Q: An arginine on a loop of this target, a DUF1834 family protein, meets three residues of a 77-residue minibinder at once.

The target is: MTEPLALSDVLAASRLFELRQAVVAGLKNLIAGVEVRAHAGKIDLSDVVAEDTFVAPSILVALTKFTVDPRLSGSEDDCAHLAAYVIVEDTIVDGKRVERDEIGPAICDAIAHFLNRPNSAPMWGLENIGLPEEVAGQPVFTAKTFAKGLAFYAVTWRQELFARGEPMFGEGDDV

The starting binder is: SALEARSLELMPQIRDLSRRIREASDAEYAPLVEQKIAVLKQLLEVAEQMGDPGLIRFAKDNIRNAERKLREFRAQQ

Computed backbone of the complex, before any changes:
Amino acid sequence: MTEPLALSDVLAASRLFELRQAVVAGLKNLIAGVEVRAHAGKIDLSDVVAEDTFVAPSILVALTKFTVDPRLSGSEDDCAHLAAYVIVEDTIVDGKRVERDEIGPAICDAIAHFLNRPNSAPMWGLENIGLPEEVAGQPVFTAKTFAKGLAFYAVTWRQELFARGEPMFGEGDDV
Amino acid sequence: SALEARSLELMPQIRDLSRRIREASDAEYAPLVEQKIAVLKQLLEVAEQMGDPGLIRFAKDNIRNAERKLREFRAQQ
């Protein structure tokens, strides 16, 4: 019978929080004047509408789920699924009014372009991480939230965190 | 530069192979992973000549991971 894991060891071994924070840090300098912060989970639009402390323009980064590779039973890999929620309002850019349904997709495009860069930047300075994959953007607002002057979009992607496994038993480990 | 242009050609190939591997049948899986490893090794060679430590780390990590997955897959067949 093995002892239960200490929570501190569980936290030290997990890369999911590290990835989310690295994405926040990486996106903070992407677009001038856009606030970037972490969000605990998926945005429930009814909760967002009920909140009155919302900043626009902003990007909220969330881990929305994680999965394991169904082909490799027993794999220690985590495939993280992330969302960058883009929250915008109508504003003035260079003296011209620009509507939020133009601003939102433009910010999403900038995020998606960064995720698809053909270099090491979208690895967020992390080791043992794959390329962002399945990059997609979509509006996630309701007619009600739109009527209140905000538009919500999400850029979603998956990114694999490679197993940090110890070496397999070598042949010299036999009795 | 020519090295930068080569890396721009290789990265989309790696992305495409990764997608194809996820969608692959069991019969297709190992050959596609081998193909991905070959492209990653070309990328590593380019990254070393460029002296780009981030790209070197990326290529090495991805080669190691792809080789491990191939071994695990074959052990389960």

How do they fit together?

A: That residue, target Arg71, meets binder Ala24, Asp26 and Tyr29. Binder helix 1 runs past target Pro118, Leu131 and Glu133, while helix 3 covers target Met123, Asn128 and Phe162. All structures and binding effects here are computed, not measured. Each variant starts from the working design, the best so far, and its replacements carry forward only if predicted binding improves.

Q: What do Ser18Asp and Gln76His do?

A: Predicted binding is essentially unchanged. In helix 1, Asp18 brings a negative charge near target Glu133. In helix 3, His76 loses glutamine's hydrogen bond to the target Ser73 backbone. Both look unfavorable, yet the pair is tolerated.

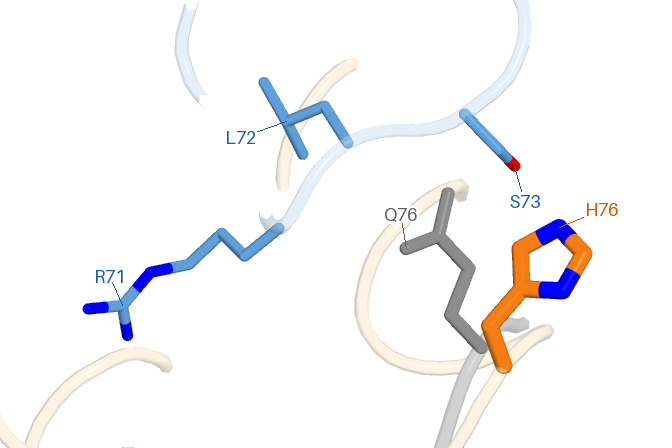
Gln76His beside target Arg71, Leu72 and Ser73, with the old side chain gray, the new one orange and target residues blue. In every panel, a dashed line is a polar contact in that particular model; some don't hold up in repeat predictions, and the text doesn't count them.

Q: And Met11Gln with Glu67Lys?

A: Predicted affinity is higher, and both enter the working design. Met11 rests against target Pro118, Asn119 and Leu131. Glutamine keeps the Leu131 contact and hydrogen-bonds to the Pro118 backbone. That bond is a plausible cause, since neither residue at 67 steadily touches the target, but the replacements are not separated.

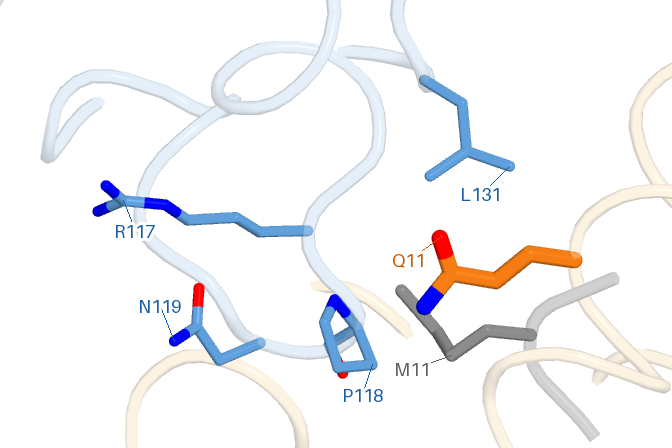
Met11Gln with target Pro118, Asn119 and Leu131.

Q: What about Gly54Glu and Arg57Gln in helix 3?

A: Predicted binding is reduced. Glu54 hydrogen-bonds to target Ser120, which glycine only grazes, and position 57 stays against target Glu127. The cost may lie elsewhere, as binder Arg64 loses its bond to target Asn128 and binder Phe73 leaves target Leu72.

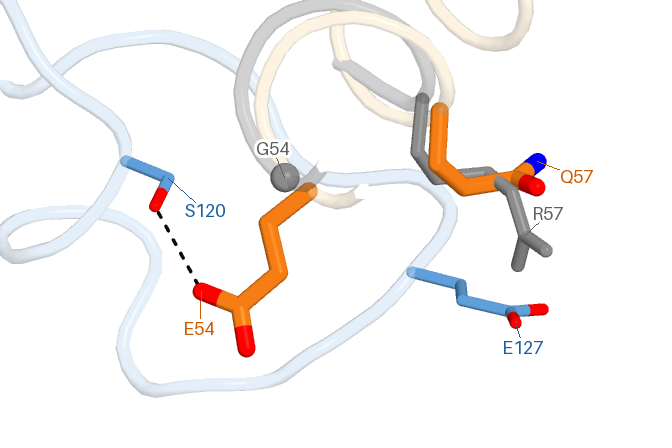
Gly54Glu and Arg57Gln with target Ser120 and Glu127.

Q: How do Phe58Val and Lys67Glu fare?

A: Modelled affinity stays about level. Phe58 covers target Met123, Gly130 and Leu131, whereas the smaller valine meets Ser120 and Met123. Position 67 remains free. A new salt bridge from binder Lys69 to target Asp69 may offset the lost packing.

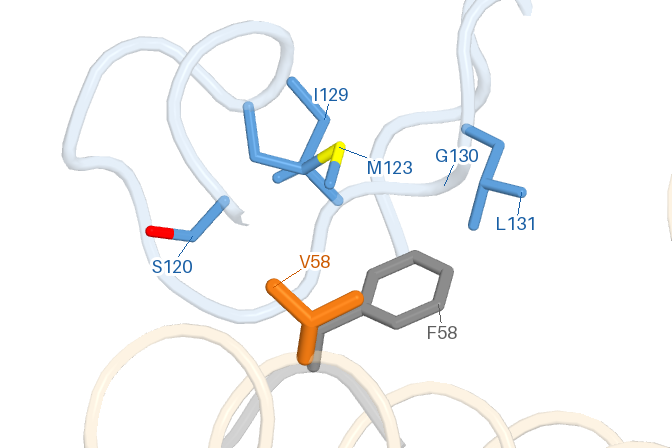
Phe58Val among target Ser120, Met123, Gly130 and Leu131.

Q: And Ile21Val with Ala24Leu, in helix 1 and the following loop?

A: This variant is less likely to bind, by the model. Both positions hydrogen-bond to target Arg71 through their backbones, before and after, so these contacts do not explain the decline.

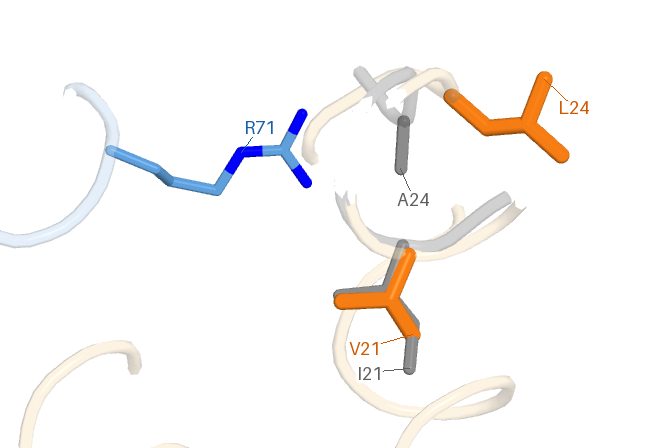
Ile21Val and Ala24Leu beside target Arg71.

Q: What comes of Leu8Phe and Arg64Glu?

A: Predicted affinity is lower. Either residue at 8 lies against target Pro118, but Glu64 gives up arginine's hydrogen bond to target Asn128 and finds no lasting partner. A negative charge may suit this acidic target poorly, though the bulkier Phe8 could also contribute.

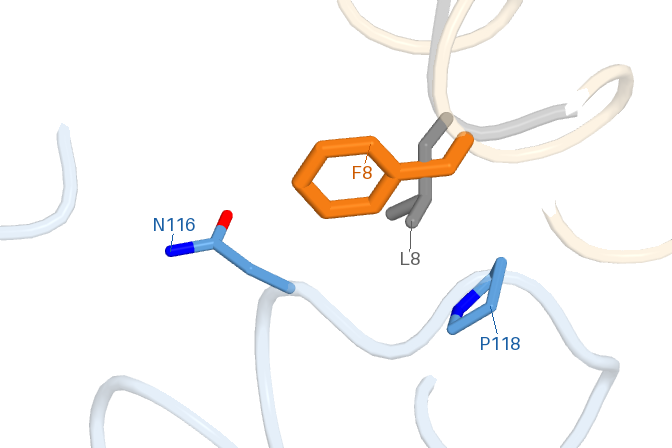
Leu8Phe near target Asn116 and Pro118.

Q: What about Arg15Leu with Gln76Lys?

A: The pair reduces predicted binding. Leu15 still touches target Leu131, but its hydrocarbon side chain cannot reproduce arginine's hydrogen bond to the Pro132 backbone. Position 76 switches its bond from the backbone of target Ser73 to that of Arg71, which loses its bond to binder Ile21. Either change could be responsible.

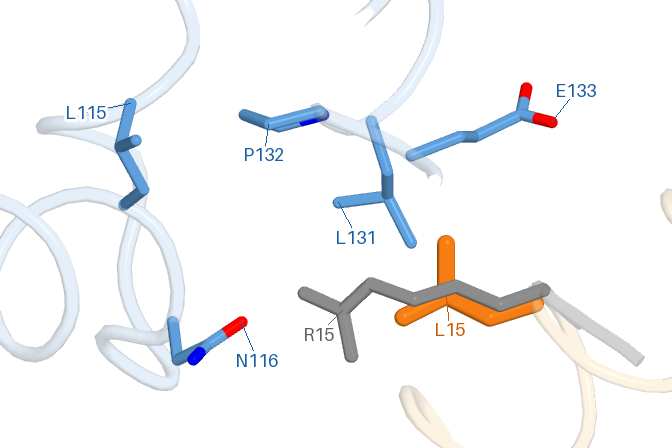
Arg15Leu with target Leu131, Pro132 and Glu133.

Q: And Lys67Arg with Phe73Met?

A: Predicted binding is about the same. Position 67 still lacks a steady partner. Met73 keeps the ring's contact with target Arg71 but not Leu72. New packing of binder Glu4 and Ser7 against target Pro118 may compensate.

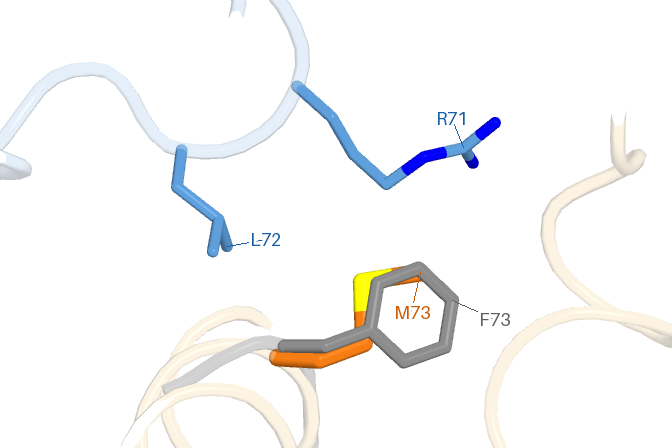
Phe73Met beside target Arg71 and Leu72.

Q: What do Ser18Asn and Asn65His do?

A: Predicted binding is improved, and the working design takes both. Asn18 hydrogen-bonds to target Glu133, which the shorter serine scarcely reaches. His65 keeps asparagine's contact with target Phe162 and adds packing and a hydrogen bond to Asp77. Donors reaching these two acids plausibly outweigh the lost salt bridge between binder Lys69 and target Glu160.

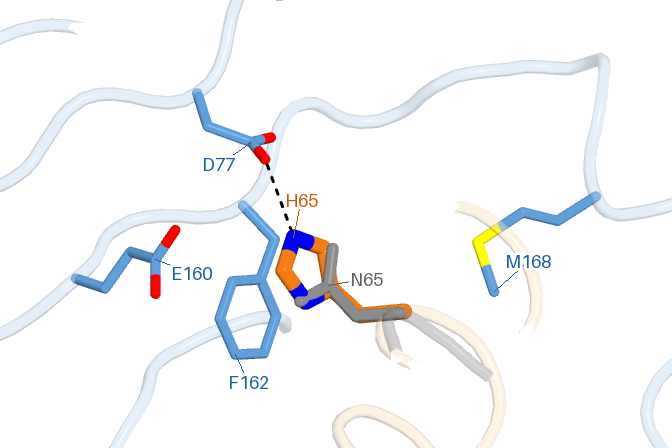
Asn65His with target Asp77, Glu160 and Phe162.

Q: How about Arg64Tyr and Lys67Tyr?

A: The model sees no clear difference. Arg64 now lies against target Asp173, while Tyr64 only brushes Glu166 and Pro167. Either residue at 67 merely skims target Val175. Binder His65 trades target Asp77 for Asn128, and binder Lys69 regains target Glu160, so the exchanges may balance.

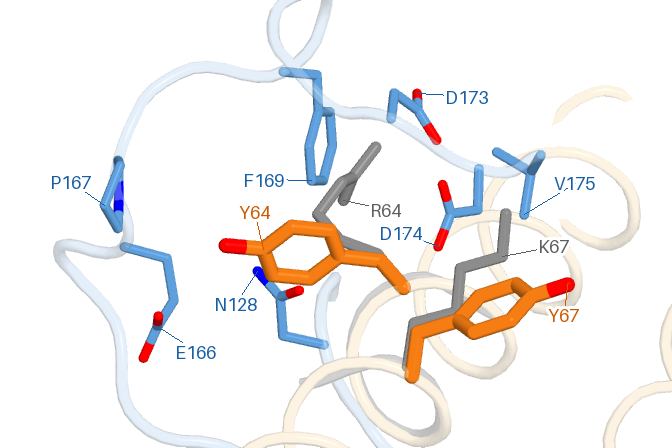
Arg64Tyr and Lys67Tyr near target Glu166, Pro167, Asp173 and Val175.

Q: And Asp52Asn with His65Asn?

A: Computed affinity is lower. In a binder loop, Asn52 loses aspartate's hydrogen bonds to target Ser120, perhaps because an amide is a weaker acceptor. Asn65 keeps target Phe162 but loses Asp77. Either loss could matter.

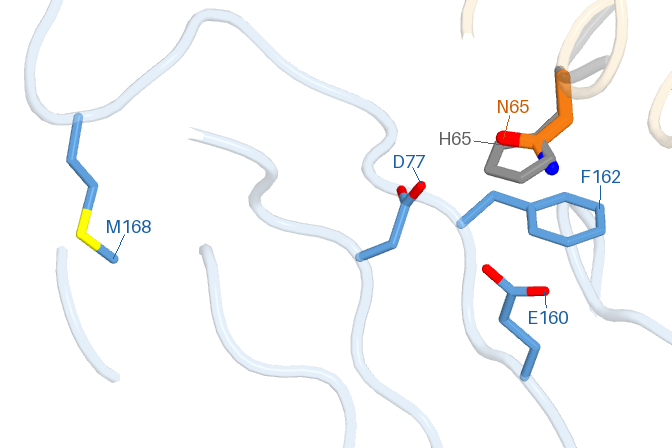
His65Asn with target Asp77, Glu160 and Phe162.

Q: What happens with Ile21Val and Asp61Ile?

A: Binding becomes less likely, by the model. Ile61 touches target Glu127, Asn128, Phe162 and Met168 but forfeits aspartate's bond to the Asn128 backbone. Val21 keeps its backbone bond to target Arg71. Ile21Val has now appeared in two weaker predictions, which makes it suspect without isolating it.

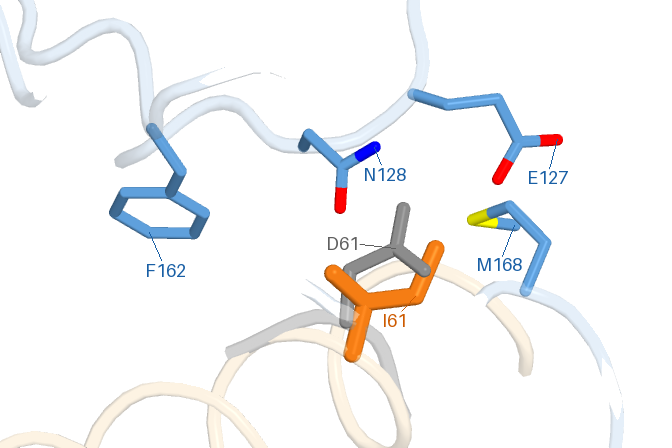
Asp61Ile among target Glu127, Asn128, Phe162 and Met168.

Q: And Ser7Val with Asn18Ser?

A: Predicted affinity holds roughly steady. Val7 stays against target Pro118 without serine's hydrogen bond, and Ser18 gives up the bond to target Glu133. Neither bond seems essential, hinting that His65 matters more than Asn18 in their shared gain.

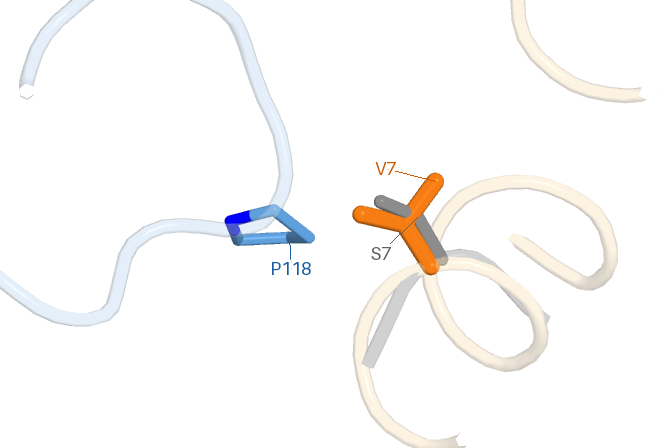
Ser7Val beside target Pro118.

Q: What about Arg22Glu and Leu55Gln?

A: Predicted binding is reduced. Arg22 forms salt bridges with target Glu133 and Glu134, despite nearby Arg158. Glu22 pairs with that arginine instead, but loses both bridges and faces Glu134's like charge. This probably outweighs Gln55's new bond to the target Pro118 backbone, where leucine makes only glancing contact, although Gln55 may carry its own cost.

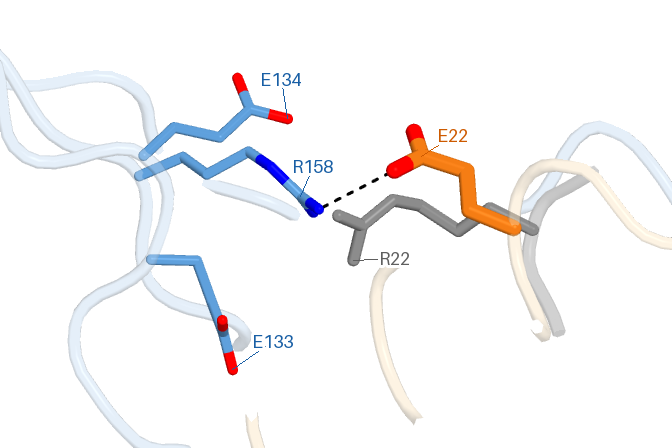
Arg22Glu with target Glu133, Glu134 and Arg158.

Q: How do Lys60Arg and Asp61Ala fare?

A: They leave predicted binding largely unchanged. Position 60 still meets target Val175, while Ala61 loses the bond to the target Asn128 backbone. Losing that bond therefore seems insufficient to explain the Asp61Ile variant.

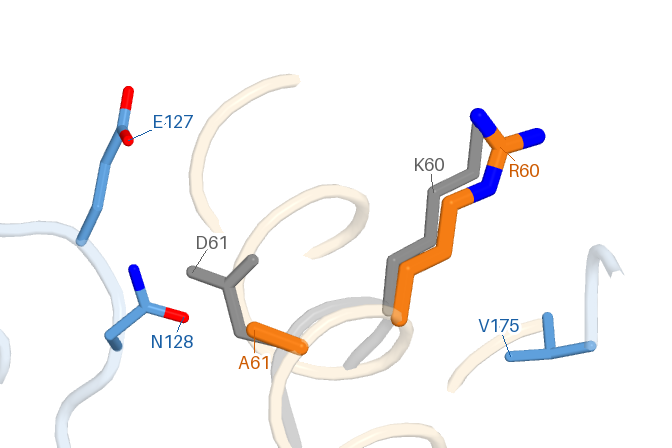
Lys60Arg and Asp61Ala with target Glu127, Asn128 and Val175.

Q: And Asp26Glu with Lys60Leu?

A: Expected affinity is much the same. In helix 2, the longer acid preserves the salt bridge to target Arg71. Leucine rests on target Val175 as lysine does, suggesting that this contact needs no charge.

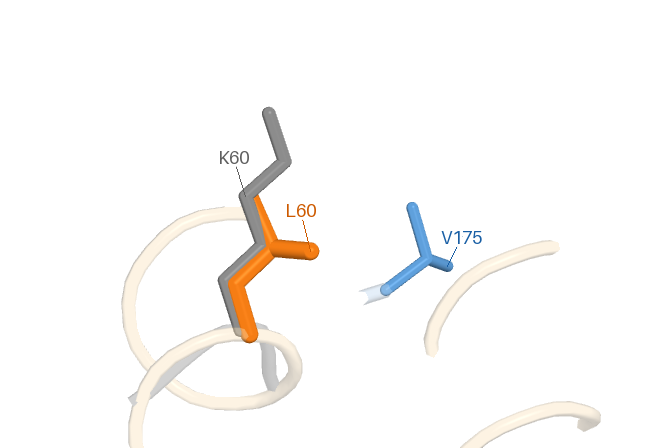
Lys60Leu beside target Val175.

Q: What do Gln11Lys and Asp61Asn do?

A: This variant is about as likely to bind, by the model. Lys11 bonds to the backbones of target Arg117 and Asn119 instead of Pro118, still touching Leu131. Asn61 moves its hydrogen bond from target Asn128 to Glu127. Each seems to exchange one polar contact for a comparable one.

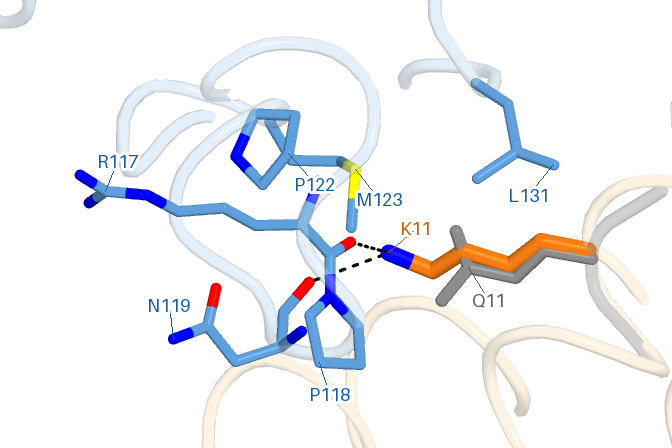
Gln11Lys among target Arg117, Pro118, Asn119 and Leu131.

Q: Which design comes out best overall?

A: The one carrying Met11Gln, Ser18Asn, Asn65His and Glu67Lys. Its predicted binding is improved over the start, and its interface is modelled with confidence.

Its sequence is: SALEARSLELQPQIRDLNRRIREASDAEYAPLVEQKIAVLKQLLEVAEQMGDPGLIRFAKDNIRHAKRKLREFRAQQ

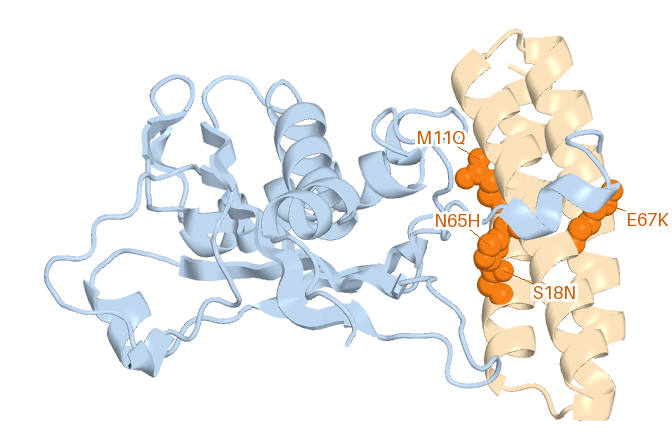
The final complex, with the target pale blue, the binder pale orange and side chains that differ from the start as orange spheres.

Q: What does this target want from a binder?

A: Since replacements come in pairs, single-position preferences are inferences. On helix 1, the predictions favor a long hydrogen-bond donor at 11, glutamine or lysine, for the backbone around target Pro118. They also favor arginine at 15 for the target Pro132 backbone, and at 22 for target Glu133 and Glu134. Position 18 accepts asparagine or serine.

Elsewhere they favor Asp52 beside target Ser120, and His65 against target Asp77 and Phe162. Either acid at 26 pairs with target Arg71, and phenylalanine or valine at 58 covers target Met123. Binder positions 60 and 67 are permissive.

The predictions argue against acids at 22 or 64, leucine at 15 and valine at 21. An added hydrogen bond is not enough by itself, as the variants with Glu54 and Gln55 each gain one and still have lower predicted affinity.